# Refining an antibody against an XRE-family helix-turn-helix domain

The target is a DNA-binding transcriptional regulator with an XRE-family helix-turn-helix domain, from Thermomonosporaceae, and this sequence may be only one domain of it: MAGNDSRSRPPRDFVIDGAWPHATLTDHHGAHVAQRLARRLAQAMAEQGLSANRLAHDSGVNRQTIANVLAGAVWPDLLTIAKLERALACHLWPAHQHTR

The starting binder is an antibody Fv: VH: EVQLVESGAEVKKPGASVKVSCKASGYTFTSDDIHWVRQAPGQRLEWMGWIDPLIAVTKYSQKFQDRVTITRDTSASTAYMELSSLRSEDTAIYYCARETLLGYDSISETFKPGIDYWGQGTLVTVSS VL: QSALTQPASVSGSPGQSITISCTGTSSDVRDLKDLSWFQQHPGKAPKLMLYDVSKRPSGVSSRFSGSKSGNTASLTISGLQAEDEADYYCSSTAEGYIIVFGGGTKLTVL

Predicted structure:
């Protein structure tokens, strides 16, 4: 996979089988969190009948950032998650689980 | 050079269905919403619904929700509107239109949408 | 009846300024969220003239300006020209991301 020396690998680069956001990932906790967050985001948008443009309007998060989070193309930062959760009125960060 | 090109005019009988296509070019199809708006002869614009092609989420006008289905094919950069159980009062020009975020207001910290490009319109005539 | 009320017609002479109003009458459109204006010549698709009350997309003349006071938005066309003769529609986003169009205003240039 193409990368740079900064270790800026997006979450989807950790896929080993299947297709994002329902893929089998390497044993990388951050990538697992990102995939679950992407699924929850897509589900919340579908349940609320909310387009990416409307979510951008309501949250102040750029539409391209929303699309990139859904696609696993970026690591969402705390501010992005907070804005999206406020606009959706739901949690996107996966609940803490003992999954070892 | 954003373009939305719609399918050709249709003549239908009452009770039939019509499916109008809207092919987008000049931008990334999944980056913006597609609206469907109709206009009966001599009448005002009437909104029917929208689709987000990225995730296939739709919203429909209450008036049409029982008869309209909006879909897309991302590989063809094309949206579709299907209206069923046609009546004579469904005779109209059917437009597709793109809604994009045209600006950002730093004071309100919000993005500002606009329906900036429209298809040429598809005349659907319903006659017995 | 549209929840966005526009006058049925307005008229003006070349060179004058005219104003077209758009008033939100129901609770779900009174705030005029995402208020836009469209110009439609006969047989043509609508063209976006203003968005977010007063913002002009690229290529729209500065003769077109917009404002909002309370529940009423206004489109003002200065230096009226013959080609401005058209139908004008306002639109707003209602609750639930429903789009509402006004009834339209026919502008006649005398």

The site runs from helical M45 and A46 through a loop at G49, L50 and S51 into a helix bearing A52, N53, R54, A56, H57 and D58. Another loop, G60 to N62, leads to helical R63, A67 and L70.

Antibody residues carry H: or L: for the heavy or light chain and are numbered sequentially along each chain. Residues without a prefix belong to the target. Nothing here is measured in a lab, as both structures and outcomes are computed predictions. Each step is compared with the working design, the best so far.

## 1. Heavy position 31

The swap is S to L at position H:31 in CDR-H1, where serine's backbone hydrogen-bonds to R63. When it enters the working design, predicted binding is essentially unchanged. Leucine keeps that bond and rests against Q64, but the extra contact seems to add little. Serine stays.

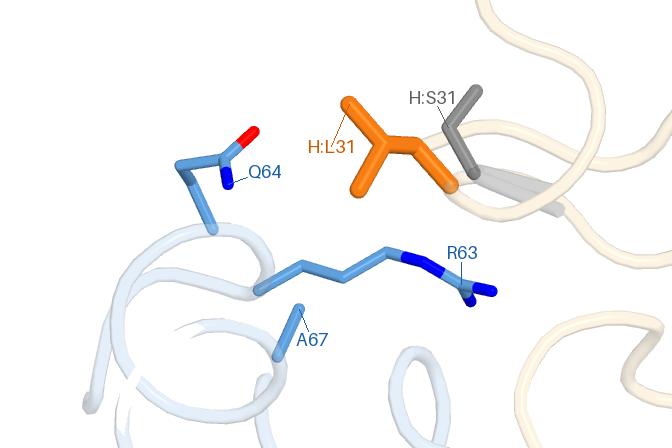
S to L at H:31 near R63, Q64 and A67, with the old side chain gray, the new one orange and target residues blue. Throughout, dashed lines are the polar contacts of just the one model drawn; the description keeps to bonds found in a majority of the models.

## 2. Heavy position 33

Next comes D to R at position H:33 in CDR-H1, where aspartate hydrogen-bonds to S51. Predicted binding goes down sharply, and the swap is dropped. The model cannot place the antibody reliably, so the new contacts are unknown. A long, positive side chain probably suits a surface bearing R54 and R63 poorly.

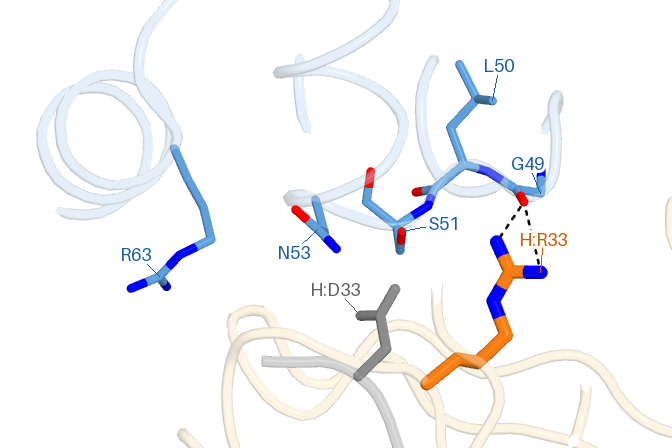
D to R at H:33 near S51, N53 and R63.

## 3. Heavy positions 59, 99 and 113, light position 97

This step combines K to Q at position H:59, E to Y at H:99, P to Q at H:113 and Y to H at L:97. H:K59 grazes Q48 and G49, while H:E99 has a backbone hydrogen bond to N53 and a salt bridge with R54. H:P113 lies against H57, and L:Y97 contacts L50, R54 and D58, hydrogen-bonding to the last.

The set appears to impair binding severely in the model and is discarded. No dependable pose emerges. Removing the charge that pairs with R54 may contribute, but no swap can be singled out.

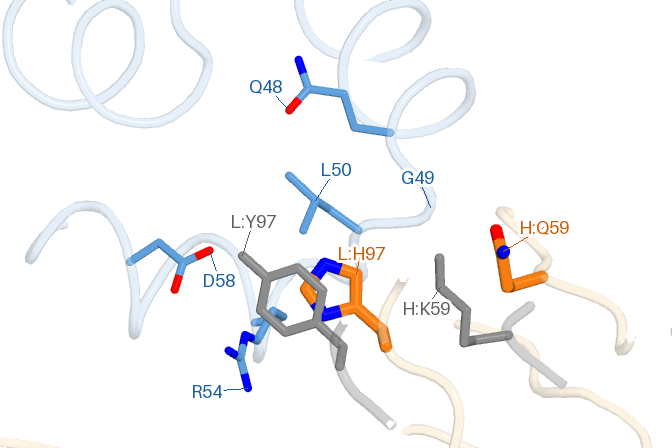
Y to H at L:97 and K to Q at H:59 near G49, L50, R54 and D58.

## 4. Heavy positions 32, 33, 55 and 101

The swaps are D to W at positions H:32 and H:33, I to L at H:55 and L to I at H:101. H:D32 brushes N53 and R63, H:D33 bonds to S51, H:I55 rests on M45 and H:L101 on N53.

For this binder, the combination greatly hinders predicted binding and is rejected. The pose is too uncertain to read. Replacing neighboring aspartates with bulky rings could crowd this polar patch, though the other swaps may matter too.

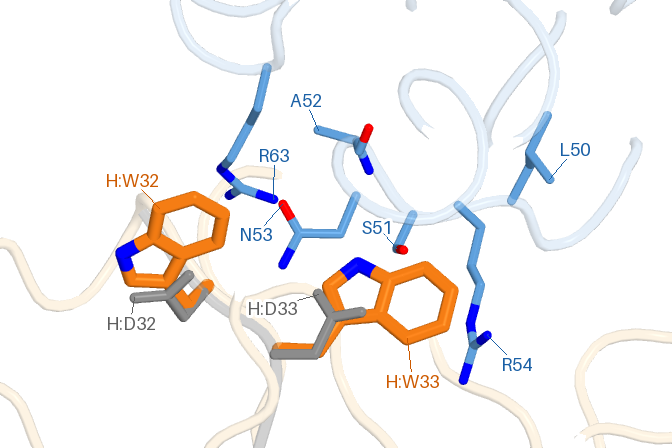
D to W at H:32 and H:33, laid onto the earlier pose, near S51, N53, R54 and R63.

## 5. Heavy position 33

Here the swap is D to E at position H:33, the hydrogen-bond partner of S51. With it in place, predicted binding is about the same. Glutamate keeps the bond and also leans on S51. Given the arginine result, charge and hydrogen bonding likely matter more than exact length. Aspartate is retained.

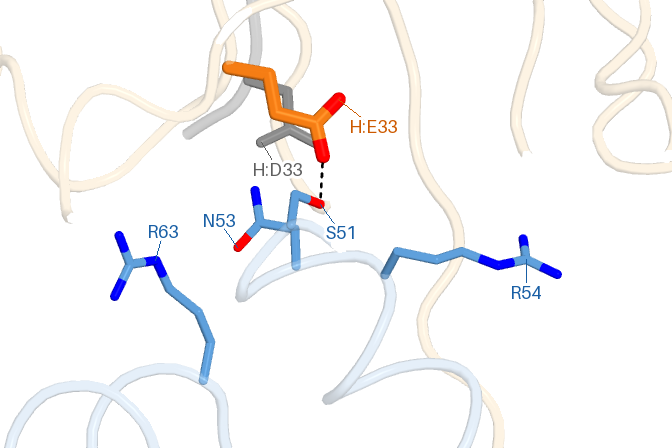
D to E at H:33 near S51, N53 and R54.

## 6. Heavy position 32

The swap is D to E at position H:32, where aspartate only skims N53 and R63. Predicted binding stays put. The longer side chain forms a hydrogen bond with N53, perhaps gaining little over a bond to water. The working design is unchanged.

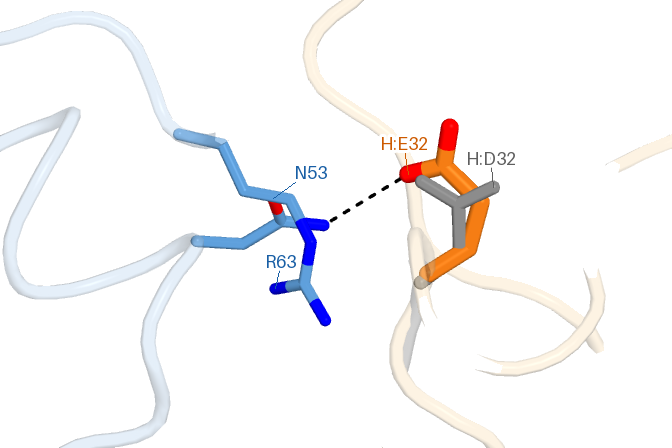
D to E at H:32 near N53 and R63.

## 7. Heavy position 31

This step tries S to I at position H:31, whose backbone bonds to R63. The swap appears to impair modelled binding and is not kept. The bond disappears, leaving only glancing contact with N53, R63 and Q64. Since leucine is tolerated, the likely problem is isoleucine's branching close to the backbone.

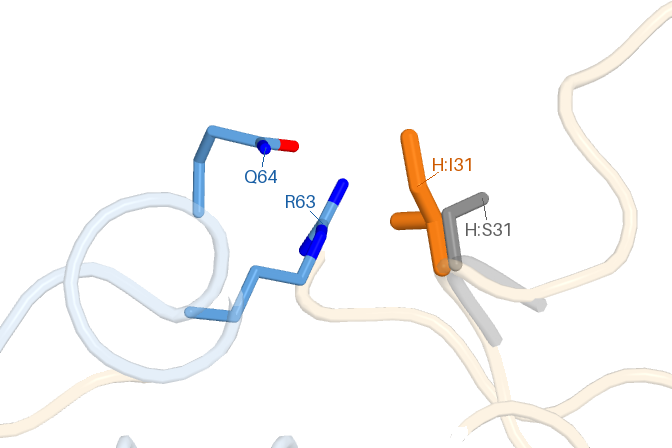
S to I at H:31 near R63 and Q64.

## 8. Heavy position 55

The swap is I to K at position H:55 in CDR-H2, where isoleucine sits against M45. For this binder, it hinders predicted binding, so isoleucine stays. Lysine finds no stable partner, while H:W50 loses L50 and H:V57 loses A46. A charge seems to unsettle this hydrophobic patch.

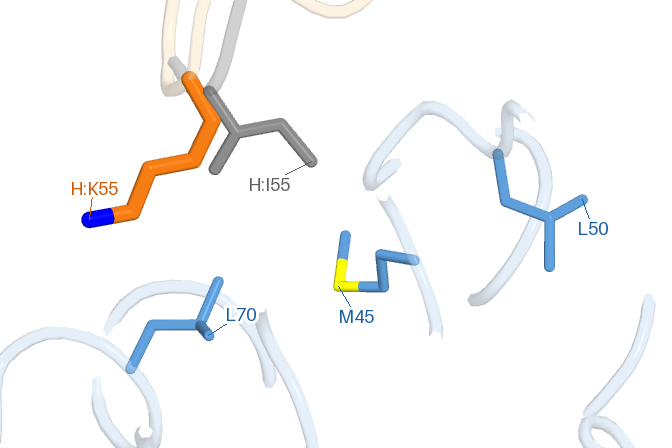
I to K at H:55 near M45, L50 and L70.

## 9. Heavy positions 100, 110, 111 and 115

These CDR-H3 swaps are T to S at position H:100, T to R at H:110, F to W at H:111 and I to F at H:115. H:T100 grazes N53 and H:T110 grazes H57. H:F111 covers A56, G60, V61 and N62, while H:I115 has no lasting target contact.

When the set is introduced, predicted binding improves, and this becomes the working design. H:R110 lies against D58. H:W111 covers A56, G60 and N62 and hydrogen-bonds to the G60 backbone, which phenylalanine's ring cannot do. H:S100 still just grazes N53, H:F115 has no steady partner, and L:Y97 loses its L50 contact and D58 bond. The new contacts may explain the gain, but no swap is isolated.

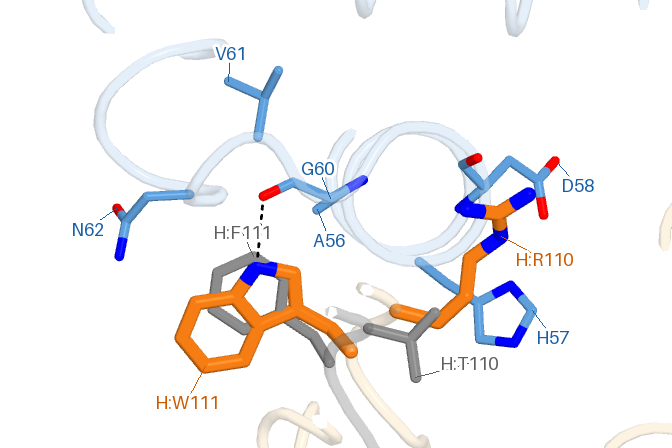
F to W at H:111 and T to R at H:110 near A56, D58, G60 and N62.

## 10. Heavy positions 30, 31, 32 and 54

The swaps are T to R at position H:30, S to G at H:31, D to N at H:32 and L to R at H:54. The backbones of H:T30 and H:S31 bond to R63, H:S31 and H:D32 now also bond to N53, and H:L54 rests on A67.

Predicted binding goes down steeply, and the set is dropped. The R63 bonds survive, H:R54 reaches A67 and L70, and L:Y97 regains its L50 contact and D58 bond. However, H:G31 and H:N32 no longer bond to N53. That loss, along with added positive charge near R63, may be responsible.

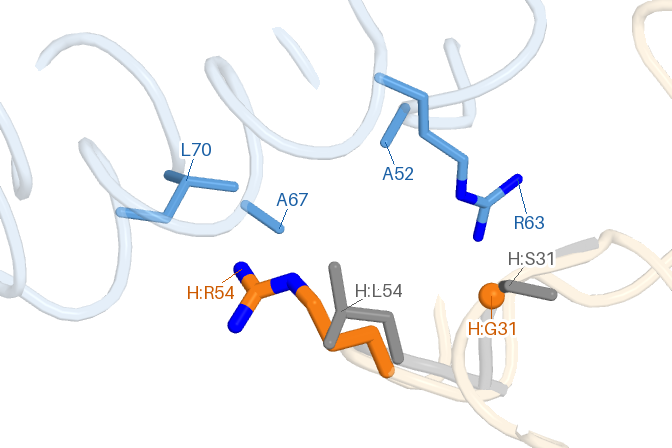
L to R at H:54 and S to G at H:31 near A52, R63, A67 and L70.

## 11. Heavy position 113

The swap is P to L at position H:113 in CDR-H3, where proline touches H57. It appears to improve modelled binding and joins the working design. Leucine spans N53, R54 and H57, and H:L101 gains contact with R63. The longer side chain probably fills space along the helix, since even polar residues offer carbon surfaces to pack against.

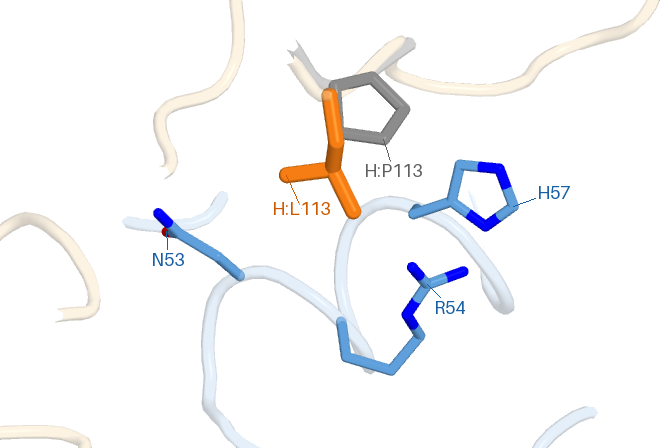
P to L at H:113 near N53, R54 and H57.

## 12. Heavy position 111

Next is W to L at position H:111, where tryptophan covers A56, G60 and N62. For this binder, the swap hinders predicted binding, so tryptophan stays. Leucine instead contacts H57 and bonds to it through its backbone. L:Y97 picks up G49, but H:D32 and H:E99 lose their N53 bonds and H:V57 loses A46. A broad ring seems better suited to the flat surface around G60.

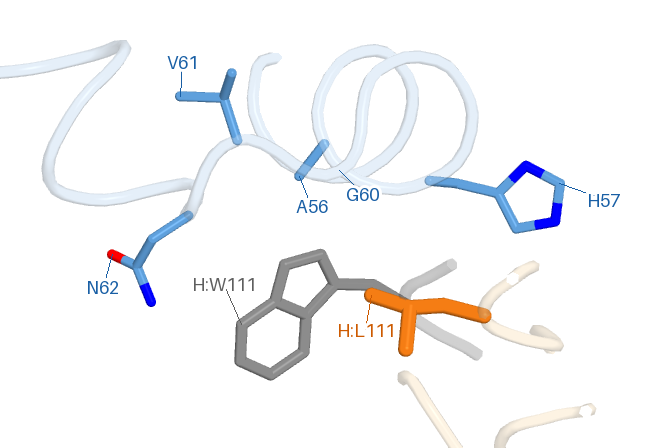
W to L at H:111 near A56, H57, G60 and N62.

## 13. Heavy position 52

The swap is D to M at position H:52 in CDR-H2, where aspartate touches S51 and hydrogen-bonds to the A52 backbone. With methionine introduced, predicted binding is greatly weakened, and the swap is rejected.

Methionine contacts M45, S51 and A52 but lacks the hydrogen bond. H:D32 gains a salt bridge with R63, yet H:T30 loses its R63 bond and H:W111 slips off A56 and G60. Aspartate probably anchors the binder by capping an exposed backbone NH at the start of the helix.

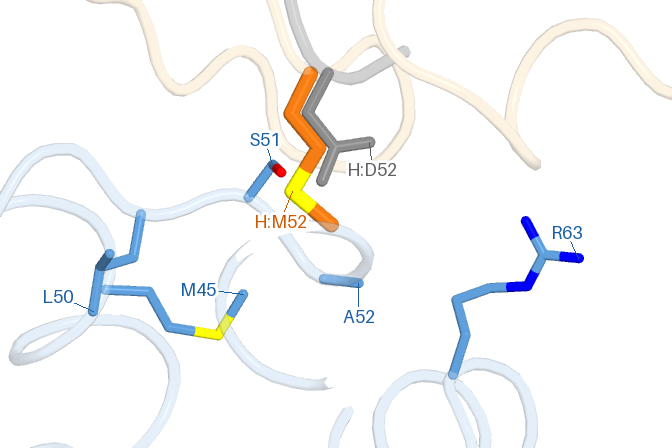
D to M at H:52 near M45, S51, A52 and R63.

## 14. Heavy positions 54, 111 and 112, light position 97

This step combines L to I at position H:54, W to Y at H:111, K to R at H:112 and Y to K at L:97. H:L54 rests on A67, H:W111 covers A56, G60 and N62, H:K112 skims H57, and L:Y97 lies against R54.

Predicted binding goes down, and the set is not kept. H:Y111 preserves the ring contacts, H:R112 still skims H57, and L:K97 touches L50 and forms a salt bridge with D58. H:I54 only brushes R63 and A67, and H:V57 loses A46. Looser hydrophobic packing may outweigh the new charge pair.

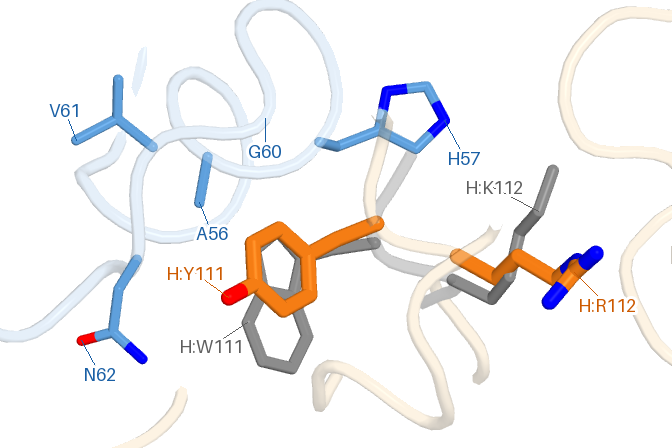
W to Y at H:111 and K to R at H:112 near A56, H57, G60 and N62.

## 15. Heavy position 111

Now W to Y at position H:111 is tried alone, replacing the ring over A56, G60 and N62. It appears to have essentially no effect on modelled binding. Tyrosine covers the same residues and hydrogen-bonds to N62, while L:K33 comes near the like-charged R54. Either ring seems adequate, which points to the other swaps, alone or in combination, for the loss in step 14. Tryptophan is retained.

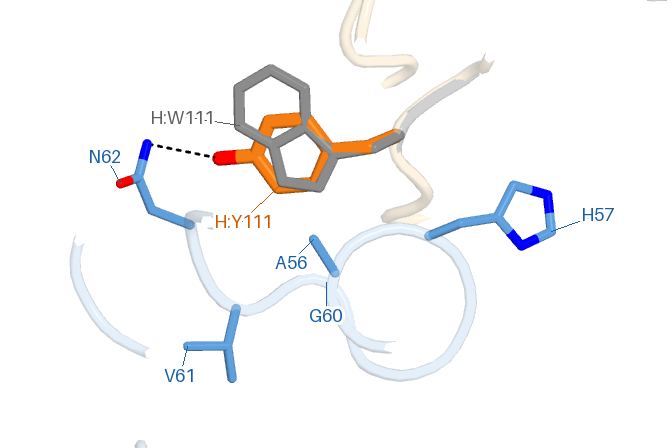
W to Y at H:111 near A56, G60 and N62.

## 16. Heavy positions 32, 52 and 113, light position 34

The swaps are D to I at position H:32, D to R at H:52, L to P at H:113 and D to T at L:34. H:D32 bonds to N53, H:D52 holds S51 and the A52 backbone, and H:L113 spans N53, R54 and H57. L:D34 has a salt bridge with R54 and a hydrogen bond to H57.

For this binder, the set strongly hinders predicted binding and is discarded. No trustworthy pose results. Steps 11 and 13 make the changes at H:113 and H:52 likely contributors, and losing the other acids may add to the harm.

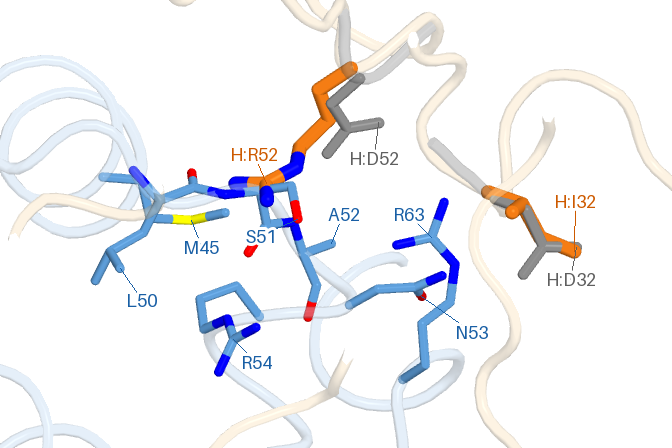
D to R at H:52 and D to I at H:32, laid onto the earlier pose, near S51, A52, N53 and R63.

## 17. Heavy positions 33, 54 and 109, light position 97

The swaps are D to E at position H:33, L to F at H:54, E to K at H:109 and Y to R at L:97. H:D33 bonds to S51, H:L54 rests on A67, H:E109 grazes G60, and L:Y97 lies against R54.

When these are introduced, predicted binding is much weakened, so the working design stands. The pose shifts. H:E33 keeps the S51 bond, H:F54 contacts R63, Q64 and A67, and H:K109 has no stable partner. L:R97 bonds to the G49 backbone but sits close to the positive R54.

H:T30 and H:I55 gain contacts, while H:S31 loses its R63 bond, H:D32 its N53 bond and H:W50 its L50 contact. Charge repulsion and extra bulk are plausible causes. The H:33 swap is less suspect, being neutral in step 5.

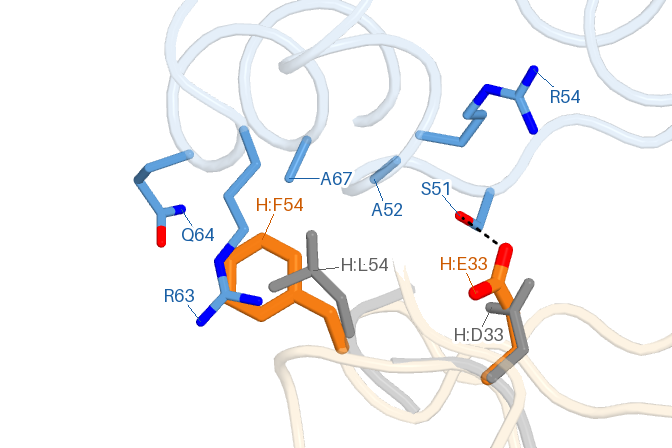
L to F at H:54 and D to E at H:33, with the old binder laid onto the new pose, near S51, R63, Q64 and A67.

## The final design

The best design overall comes from step 11: VH: EVQLVESGAEVKKPGASVKVSCKASGYTFTSDDIHWVRQAPGQRLEWMGWIDPLIAVTKYSQKFQDRVTITRDTSASTAYMELSSLRSEDTAIYYCARESLLGYDSISERWKLGFDYWGQGTLVTVSS VL: QSALTQPASVSGSPGQSITISCTGTSSDVRDLKDLSWFQQHPGKAPKLMLYDVSKRPSGVSSRFSGSKSGNTASLTISGLQAEDEADYYCSSTAEGYIIVFGGGTKLTVL

It carries H:S100, H:R110, H:W111 and H:F115 from step 9, plus H:L113. It is predicted to bind far better than the start, although the modelled interface is only moderately certain.

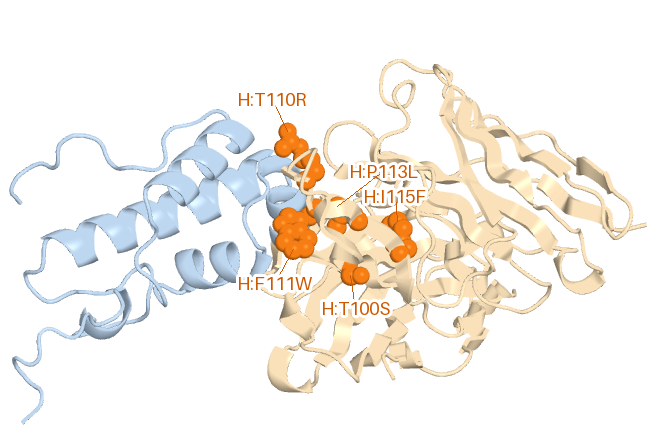
The final complex, with the target pale blue, the binder pale orange and side chains that differ from the start as orange spheres.

## What this target wants

The predictions favor acidic side chains at the start of the central helix: aspartate at H:52 for the A52 backbone, and aspartate or glutamate at H:33 for S51 and at H:32 for N53. Backbone bonds from H:30 and H:31 hold R63. L:D34 and L:T93 engage R54, though neither is tested alone.

Around this polar core, the predictions favor hydrophobic packing, with H:I55 on M45, leucine at H:113 along N53, R54 and H57, and tryptophan or tyrosine at H:111 over A56, G60 and N62. H:W50, H:L54, H:V57, H:L101, H:R110 and L:Y97 complete the modelled surface.

They disfavor arginine at H:33, lysine at H:55, isoleucine at H:31, methionine at H:52 and leucine at H:111. Combined swaps also suggest avoiding new positive charge near R54 and R63.